Researcher: The target is the large polyvalent protein associated domain-containing protein: MIGRKDILSIPYLKKTAFTGSYEGLRFRFAVVKKEVLPDGEQGKEIQLLEVTAWEGPYGFDATPEEKKQRLEMDFSEEGIQKGIDWLNELWNQEPKRWIAAKSNW

The starting nanobody, numbered sequentially along its chain, is: EVQLLESGGGEVQPGGSLRLSCAASGFTLSRASLSWYRQAPGKQREWVSTIASTSYAFYAESVKGRFTISRDNAKNTLYLQMSSLRAEDTAVYYCAASLDFLYVTLSSNGPSYDYWGQGTLVTVKP

The two are predicted to dock like this:
Amino acid sequence: MIGRKDILSIPYLKKTAFTGSYEGLRFRFAVVKKEVLPDGEQGKEIQLLEVTAWEGPYGFDATPEEKKQRLEMDFSEEGIQKGIDWLNELWNQEPKRWIAAKSNW
Amino acid sequence: EVQLLESGGGEVQPGGSLRLSCAASGFTLSRASLSWYRQAPGKQREWVSTIASTSYAFYAESVKGRFTISRDNAKNTLYLQMSSLRAEDTAVYYCAASLDFLYVTLSSNGPSYDYWGQGTLVTVKP
């Protein structure tokens, strides 16, 4: 399974996206900026953690958007762990799907 | 027409339990991302829990271990089982749905869901 040690630290993620794979499941952790429009605040920008999953073997840019699944959450250690848990759940629900994507020759 | 209708709110003593229901019409719950939010008087709306299309559940830290989100696809209904209720859980509870199940948000500050119910009031009395 994917563990916390397999994902880069918060200081690294603030600067660059991180991609990896697990048995055919490809994934990306990236900090994205979103404009938040809560009542009484205008133009405020916040940072969110976006975790993306898709079937291999192709990279993020080569994969069509409709084949990507995304989870968005607060950027924190807790958020990173929620992302890890989500990726492991996606894999555990359909192991044959991901394994088939791993060996696409 | 898409509609979400919450029920099950009411008054309860601290330590008590309630089960909230959110009946959906106009779409199939199994293809949606589903969440509960709450808003206490004078406070911003707060994310409580989300259930993904895979049935995996996420919870805010403040409710983890006390609340359980679930759905019954045959009844097209979302549930929130609340236990060990505290005064700070007093709020209007809203269910929300996004028909884009490829995109899930777990943030009070993230993009809004497409559809919202009108809310059900939960009051935890001292």
């Amino acid at each position: 399974m994917i563990g916390r040690k397999d994902i880069l630290s918060i200081p690294y993620l603030k600067k660059t996206a991180f991609t990896g794979s697990y048995e055919g499941l490809r994934f990306r952790f990236a900090v994205v900026k979103k404009e938040v429009l809560p009542d009484g605040e205008q133009g405020k920008e916040i940072q969110l953690l976006e975790v993306t999953a898709w079937e291999g073997p192709y990279g993020f840019d080569a994969t069509p958007e409709e084949k990507k699944q995304r989870l968005e959450m607060d950027f924190s250690e807790e958020g990173i762990q929620k992302g890890i848990d989500w990726l492991n759940e996606l894999w555990n629900q359909e192991p044959k799907r991901w394994i088939a994507a791993k060996s696409n020759w | 027409e898409v509609q979400l209708l919450e029920s099950g709110g009411g008054e309860v003593q601290p330590g008590g339990s309630l089960r909230l229901s959110c009946a959906a019409s106009g779409f199939t719950l199994s293809r949606a991302s589903l969440s509960w939010y709450r808003q206490a008087p004078g406070k911003q709306r707060e994310w409580v829990s989300t259930i993904a299309s895979t049935s995996y559940a996420f919870y805010a830290e403040s409710v983890k271990g006390r609340f359980t989100i679930s759905r019954d696809n045959a009844k097209n209904t979302l549930y929130l089982q609340m236990s060990s209720l505290r005064a700070e859980d007093t709020a209007v509870y809203y269910c929300a749905a996004s028909l884009d199940f490829l995109y899930v948000t777990l943030s009070s500050n993230g993009p809004s869901y497409d559809y919202w119910g009108q809310g059900t009031l939960v009051t935890v009395k001292p």

Modeller: Every structure and binding outcome here is a computed prediction, with no measurement behind it.

Researcher: In which direction do F58Q and S107K together push binding?

Modeller: Steeply downward, by prediction. In the starting binder, Phe58 in CDR2 rests against target Leu71, Lys82 and Trp86, while Ser107 in CDR3 hydrogen-bonds to target Asp74. The variant cannot be placed reliably on the target. Trading a ring for a polar amide may cost hydrophobic contact, but either change could be responsible.

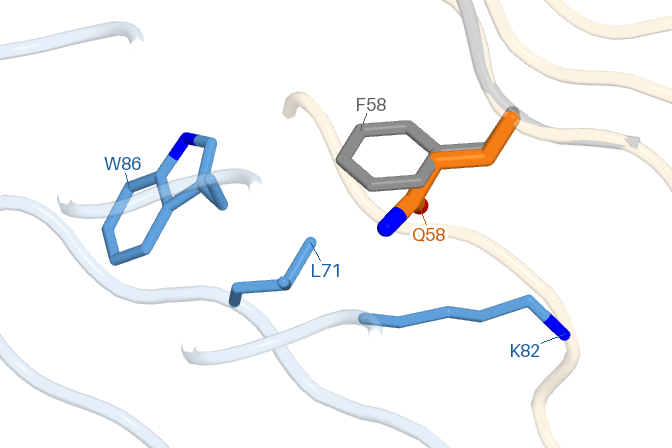
F58Q overlaid on the earlier pose near target Leu71, Lys82 and Trp86, with the old side chain gray, the new one orange and target residues blue. The close-ups each come from a single predicted structure, whose polar contacts are dashed; the description keeps to bonds found in a majority of the models.

Researcher: Is it true that T105H with L106I would leave binding unaffected?

Modeller: No, predicted binding rises, making this the best design so far. In CDR3, His105 keeps threonine's hydrogen bond to target Glu72 and adds packing against it. Ile106, like leucine, nestles against target Leu71, Met73 and Lys82 and bonds backbone to backbone with Glu72. The added packing or isoleucine's shape could help; their effects aren't separated.

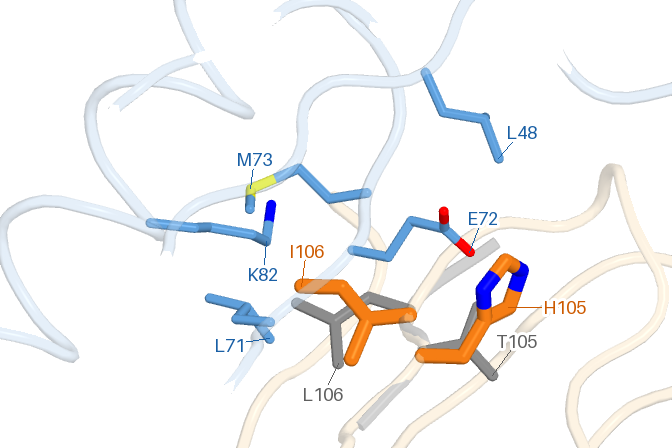
L106I and T105H beside target Leu48, Leu71, Glu72, Met73 and Lys82.

Researcher: Any binding penalty from H105S?

Modeller: None; it's a predicted bonus, and Ser105 is carried forward with Ile106. Serine only grazes target Glu72, giving up histidine's hydrogen bond and packing. Elsewhere, the backbones of binder Tyr59 and Gly110 gain hydrogen bonds to target Lys82 and Lys34 respectively, and binder Leu102 reaches target Lys68. A smaller side chain may let the loops settle better.

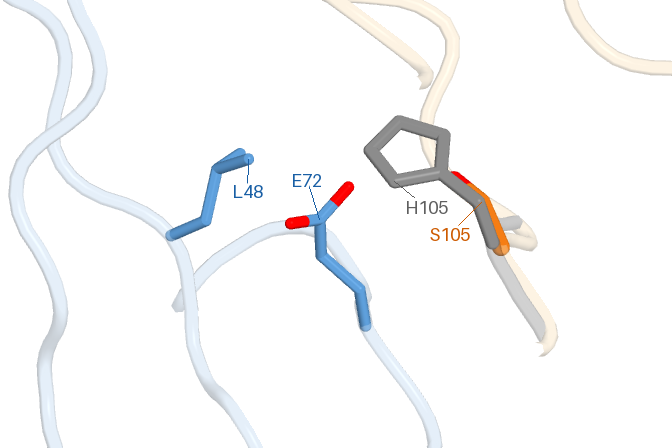
H105S beside target Leu48 and Glu72.

Researcher: T54A, F58W, Y59P and S105R: good idea or bad idea for binding?

Modeller: Bad idea; predicted binding drops sharply. Beforehand, binder Phe58 lies against target Leu71 and Trp86 and Tyr59's backbone bonds to target Lys82, while binder Thr54 and Ser105 merely brush target Gln69 and Glu72. No dependable pose emerges afterward. Proline could distort the backbone, or the larger side chains could crowd the interface.

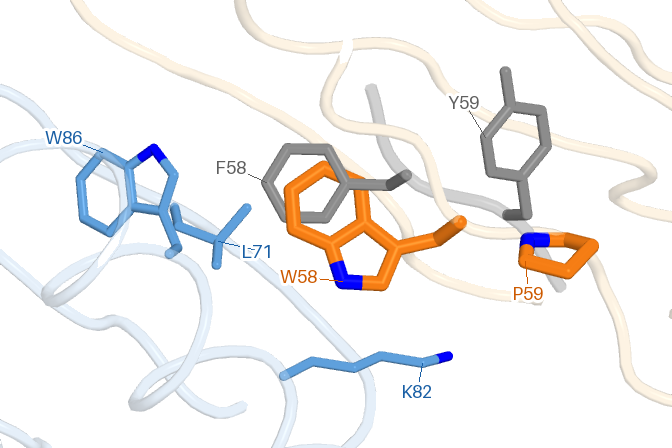
F58W and Y59P near target Leu71, Lys82 and Trp86.

Researcher: Which way does S108D alone move binding?

Modeller: Far downward in the prediction. Ser108 in CDR3 sits just within reach of target Asp74, so an aspartate would bring negative charges together. Repulsion is plausible, although the variant gives no trustworthy pose to confirm it.

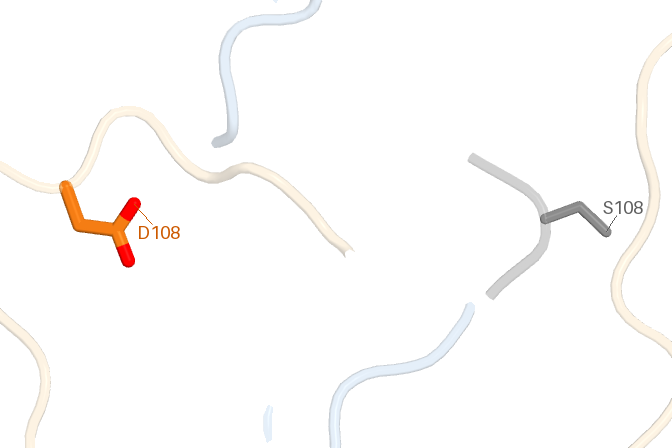
S108D overlaid on the earlier pose, with no target residue close enough to be drawn.

Researcher: Would Y56I, Y103A, S105F and S112A leave binding as it is?

Modeller: No, it is expected to fall a long way. In the best design so far, Tyr56 leans on target Trp86 and Glu89, Tyr103 packs and hydrogen-bonds with target Glu72, Ser105 skims that glutamate, and Ser112 bonds to target Lys34. The variant's placement is uncertain. Lost rings, lost hydrogen bonds and added bulk at 105 could all contribute.

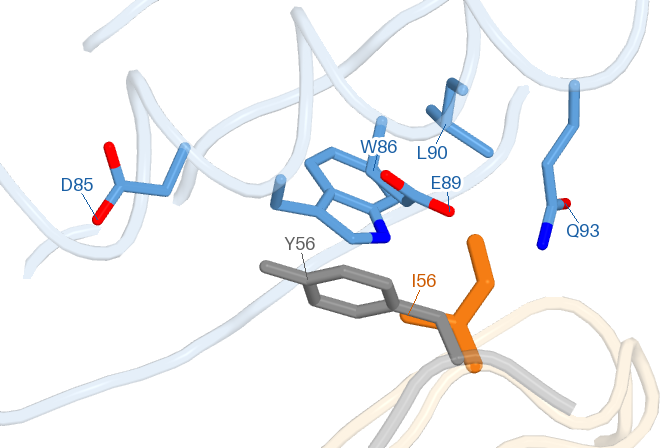
Y56I near target Asp85, Trp86, Glu89, Leu90 and Gln93.

Researcher: Is there a penalty from L102E, V104F, S105K and G110D?

Modeller: Yes, a heavy predicted one. Binder Leu102 and Val104 pair their backbones with the target strand at Arg70 and Glu72, with Ser105 alongside and Gly110 bonded to target Lys34. No convincing pose remains. Glutamate at 102 might repel target Glu66, which leucine touches, and phenylalanine might not fit where valine meets target Leu71.

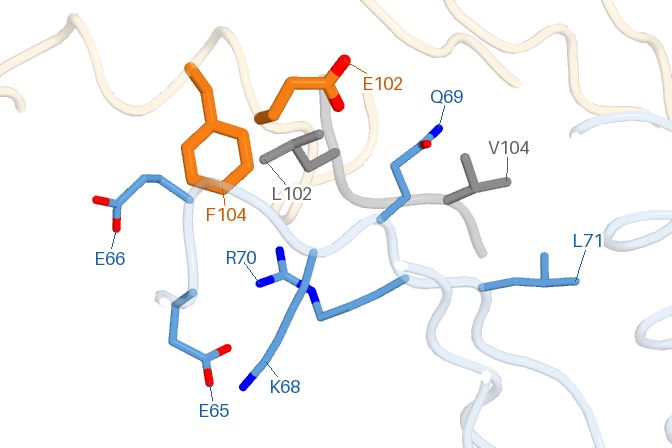
L102E and V104F overlaid on the earlier pose near target Glu66, Lys68, Gln69, Arg70 and Leu71.

Researcher: Are F58L, D100N, L102N and V104P a good or bad idea?

Modeller: Neither, really. Predicted binding holds steady, so they aren't kept. Binder Leu58 retains target Leu71 but loses Trp86, Asn100 gives up aspartate's salt bridge to target Arg70, and Asn102 keeps only its backbone bond to that arginine. Pro104, lacking an amide hydrogen, loses its own bond to Arg70 but still engages target Leu71 and Glu72. The pose shifts, and new hydrogen bonds from binder Ser108 to target Asp74 may help compensate.

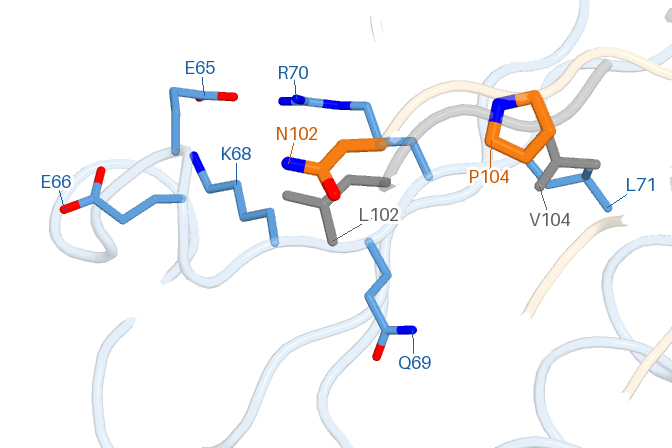
L102N and V104P near target Glu66, Lys68, Gln69, Arg70 and Leu71.

Researcher: Where do Y56F and S108D take binding?

Modeller: A long way down, as modelled. Binder Phe56 preserves tyrosine's contacts with target Trp86 and Glu89, whereas Asp108 puts its negative charge near target Asp74. Since S108D alone is already so costly, it is the likelier cause.

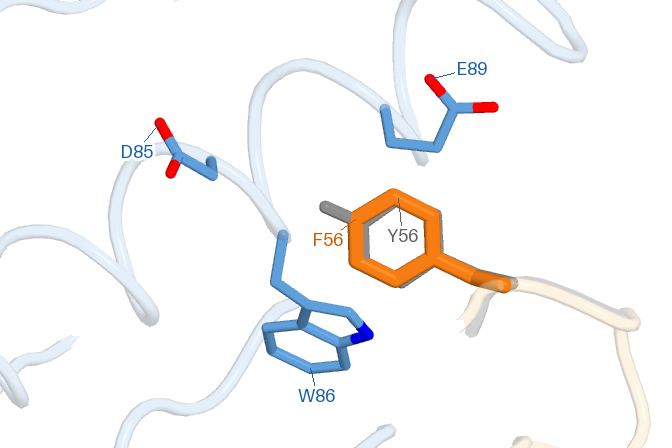
Y56F beside target Asp85, Trp86 and Glu89.

Researcher: Is it true that Y56F, F58L, L102N and V104I would leave binding unaffected?

Modeller: Yes, essentially unaffected in the prediction, and the best design so far stands. Binder Phe56 and Leu58 lose target Trp86 while keeping Glu89 and Leu71 respectively. Asn102 loses packing with target Glu66 and Lys68 but retains its backbone bond, and Ile104 reproduces valine's contacts. Gains elsewhere, including framework Trp47 against target Lys82, may offset the losses.

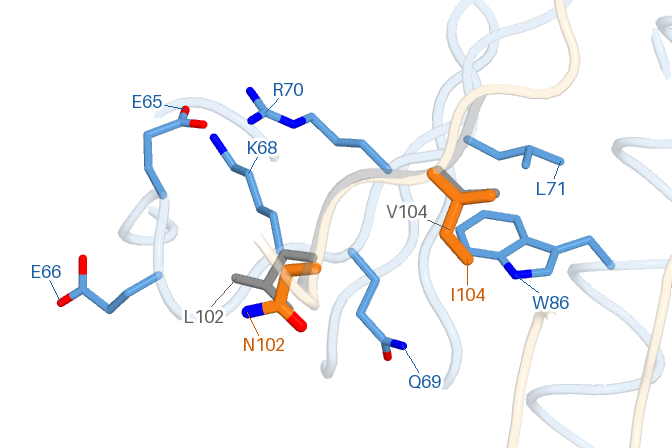
L102N and V104I near target Glu66, Gln69, Arg70, Leu71 and Trp86.

Researcher: Any binding penalty from D100P with V104I?

Modeller: Yes, a predicted penalty. Proline at 100 in CDR3 removes the salt bridge to target Arg70, while Ile104 maintains the backbone pairing and the contact with target Leu71. Binder Leu102 and Tyr103 also lose some packing. An earlier variant sheds that bridge without net cost, so proline's restriction of the loop may matter too.

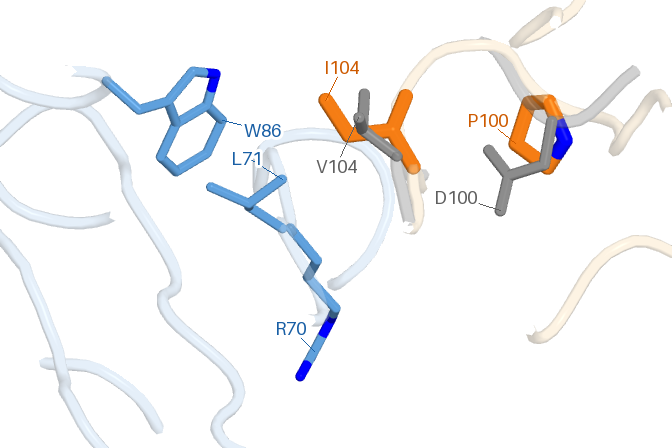
V104I and D100P near target Arg70, Leu71 and Trp86.

Researcher: S107Y: good idea or bad idea?

Modeller: Bad idea; computed binding falls steeply. Binder Ser107 touches target Met73 and hydrogen-bonds to Asp74. Tyrosine instead lies against target Ile46, Leu48 and Asp74, while binder Leu102 and Gly110 lose their contacts with target Lys68 and Lys34. Accommodating a rigid ring may disturb the rest of CDR3.

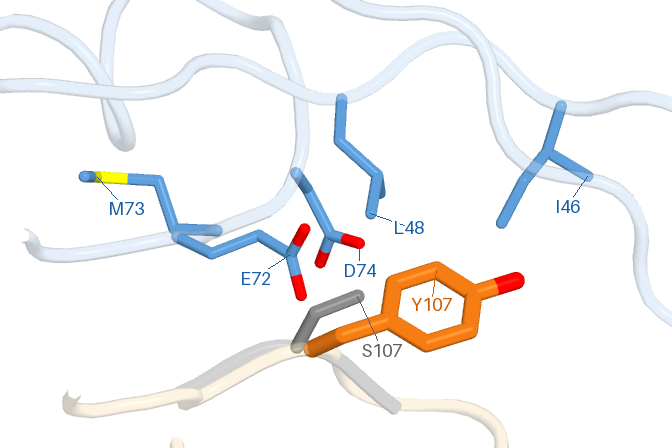
S107Y among target Ile46, Leu48, Glu72, Met73 and Asp74.

Researcher: In which direction do Y56F, D100N, L102N and S108D push binding?

Modeller: Downward, by prediction. Binder Phe56 keeps tyrosine's contacts, Asn100 loses the bridge to target Arg70, and Asn102 swaps packing against target Glu66 for a hydrogen bond to its backbone. Asp108 again sits near target Asp74, a probable liability. The drop is milder than with S108D alone, so the accompanying changes seem to cushion it.

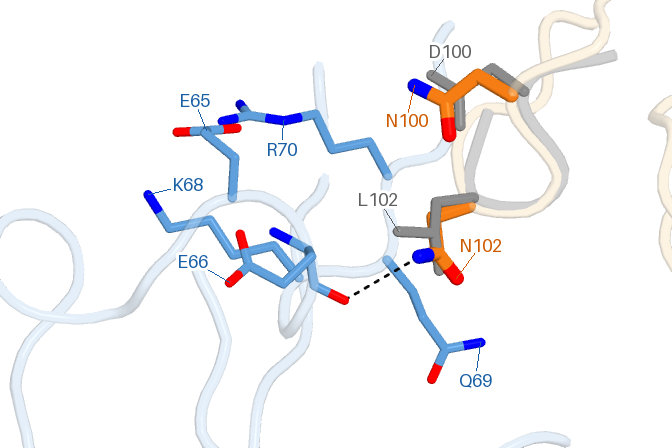
L102N and D100N near target Glu65, Glu66, Lys68, Gln69 and Arg70.

Researcher: Would S107R leave binding unchanged?

Modeller: Yes, predicted binding is about level, and the change isn't adopted. Arginine keeps the contact with target Met73, reaches Leu48, and trades serine's hydrogen bond to Asp74 for a salt bridge with Glu72. Binder Ser108 gains bonds to target Asp74, while binder Gly110 and Ser112 lose theirs to target Lys34. These may cancel out. Size alone therefore seems not to explain tyrosine's cost here.

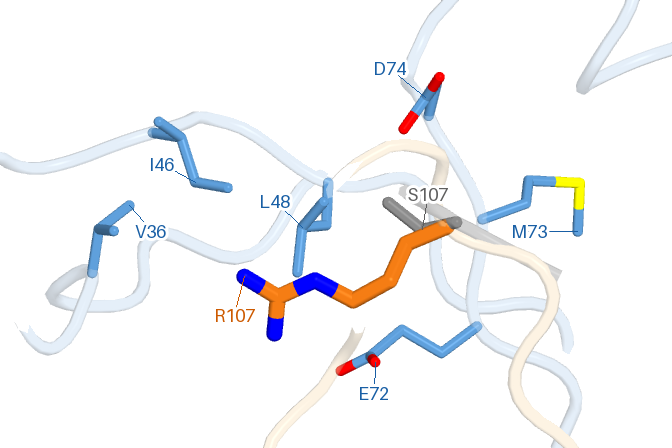
S107R among target Val36, Ile46, Leu48, Glu72, Met73 and Asp74.

Researcher: Do A52F, Y56F, L102N and P111L carry a penalty?

Modeller: None; predicted binding improves, and this becomes the best design so far. Ala52 in CDR2 has no consistent contact, but phenylalanine reaches target Leu71 and Trp86, a hydrophobic patch suited to a ring. Leu111 in CDR3 rests against target Lys34, which proline scarcely reaches. Binder Phe56 keeps only target Glu89, and Asn102 only its backbone bond to target Arg70.

Meanwhile binder Phe58 exchanges target Leu71 for Lys82 and Asp85, and framework Trp47 also meets that lysine. Better coverage of the hydrophobic patch is a reasonable explanation, though no single change is isolated.

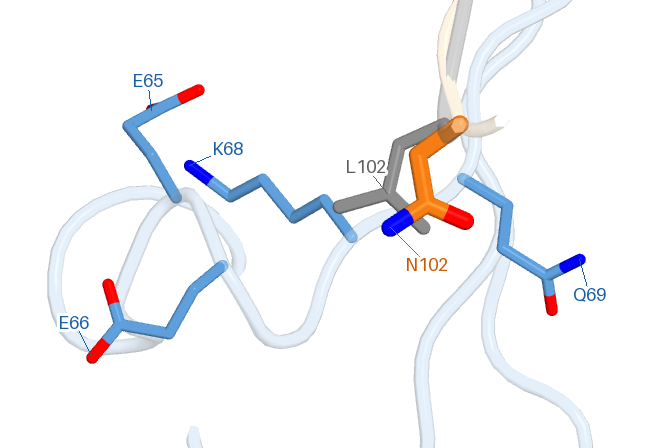
L102N near target Glu65, Glu66, Lys68 and Gln69.

Researcher: F56K with F58Y: good or bad for binding?

Modeller: Bad, with a large predicted drop. Binder Lys56 still touches target Glu89, but Tyr58 only skims target Lys82, Asp85 and Trp86, where phenylalanine sits closely. The added hydroxyl may fit poorly, or losing the ring at 56 may loosen this part of CDR2.

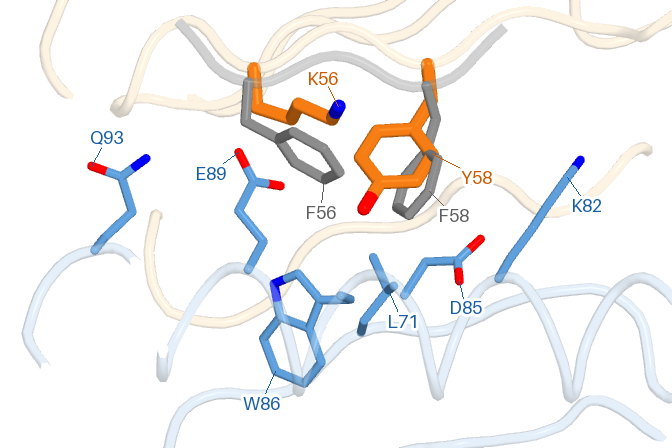
F58Y and F56K near target Leu71, Lys82, Asp85, Trp86 and Glu89.

Researcher: Which way do F52L, F56Y, F58L and V104I send binding?

Modeller: Downward, as computed. Binder Tyr56 and Ile104 preserve the existing contacts, but Leu52 hardly reaches target Trp86 and Leu58 hardly reaches target Leu71. Leucine is hydrophobic too, yet it seems to lack the reach and flat surface the phenylalanines offer here.

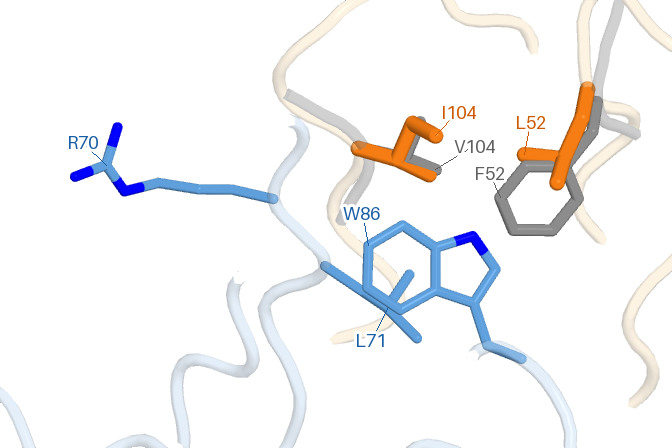
V104I and F52L near target Arg70, Leu71 and Trp86.

Researcher: Is it true that F56R would make no difference to binding?

Modeller: No, predicted binding drops greatly. Arginine keeps the packing against target Glu89 and even adds a salt bridge, but binder Trp47 loses target Lys82 and binder Phe58 loses target Asp85. The charge pair may not repay the cost of shedding water and unsettling neighbouring rings.

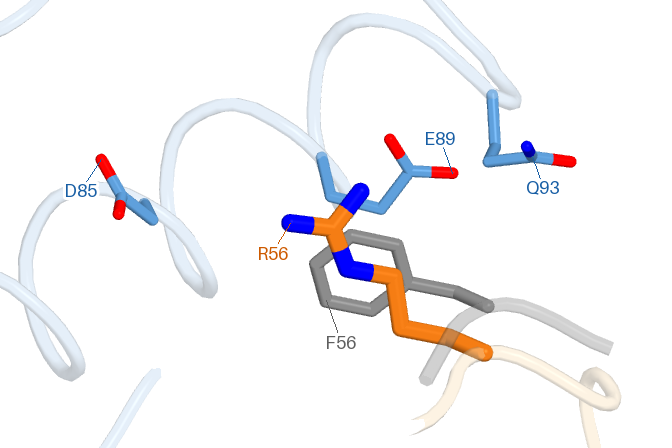
F56R beside target Asp85, Glu89 and Gln93.

Researcher: Any penalty from V104Y with S107K?

Modeller: Yes, a severe one in the prediction. Binder Tyr104 keeps the backbone pairing but loses valine's contact with target Leu71. Lys107 leaves target Met73 for Leu48 and a salt bridge with Glu72, which also brings it near the target's positive Lys34. Binder Ser105 and Ser108 lose hydrogen bonds as well. Poor fit and repulsion could both contribute.

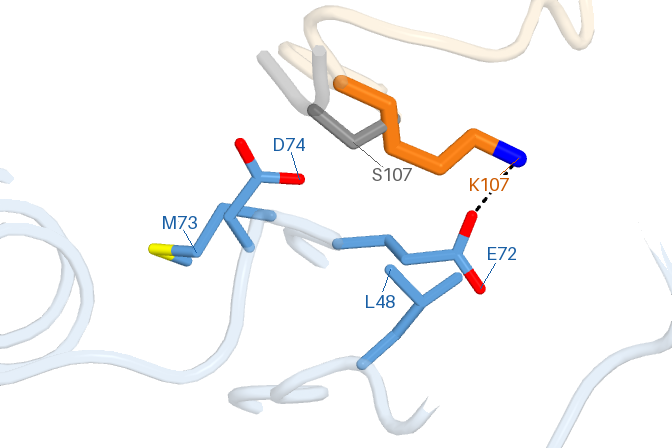
S107K near target Leu48, Glu72, Met73 and Asp74.

Researcher: Which design comes out best overall?

Modeller: The one carrying A52F, Y56F, L102N, T105S, L106I and P111L relative to the start. It is predicted to bind far better than the starting nanobody, with a confidently modelled interface.

Its sequence is: EVQLLESGGGEVQPGGSLRLSCAASGFTLSRASLSWYRQAPGKQREWVSTIFSTSFAFYAESVKGRFTISRDNAKNTLYLQMSSLRAEDTAVYYCAASLDFNYVSISSNGLSYDYWGQGTLVTVKP

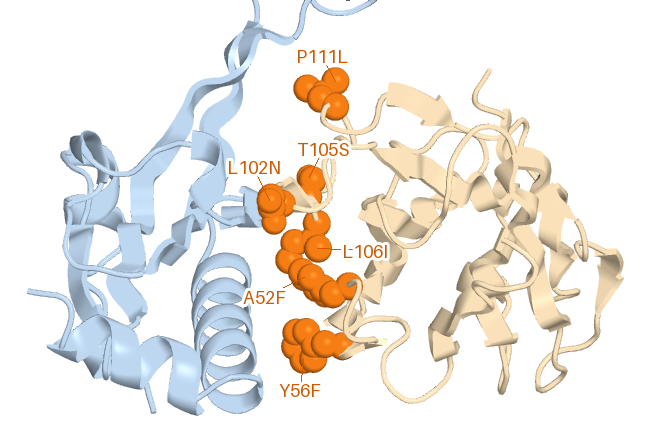
The whole final complex, with the target pale blue, the binder pale orange and side chains that differ from the start as orange spheres.

Researcher: What does this target want from a binder?

Modeller: The predictions favor a CDR3 whose backbone at 102, 104 and 106 pairs with the target strand at Arg70 and Glu72. Branched hydrophobic side chains at 104 and 106 cover target Leu71, with 106 also reaching Met73 and Lys82, while 102 can be leucine or asparagine. Binder Tyr103 and the small polar serines at 105, 108 and 112 supply hydrogen bonds around target Glu72, Asp74 and Lys34.

In CDR2, they favor aromatic rings at 52, 56 and 58, covering target Leu71 and the helix face of Lys82, Asp85, Trp86 and Glu89, with framework Trp47 alongside.

The clearest things to avoid on the binder are aspartate at 108, tyrosine at 107 and arginine at 56, each predicted to be very costly alone. Large rings at 104 also look unfavorable, though they appear only alongside other changes. A new salt bridge is no guarantee of better predicted binding; the predictions favor keeping the strand pairing and aromatic packing intact.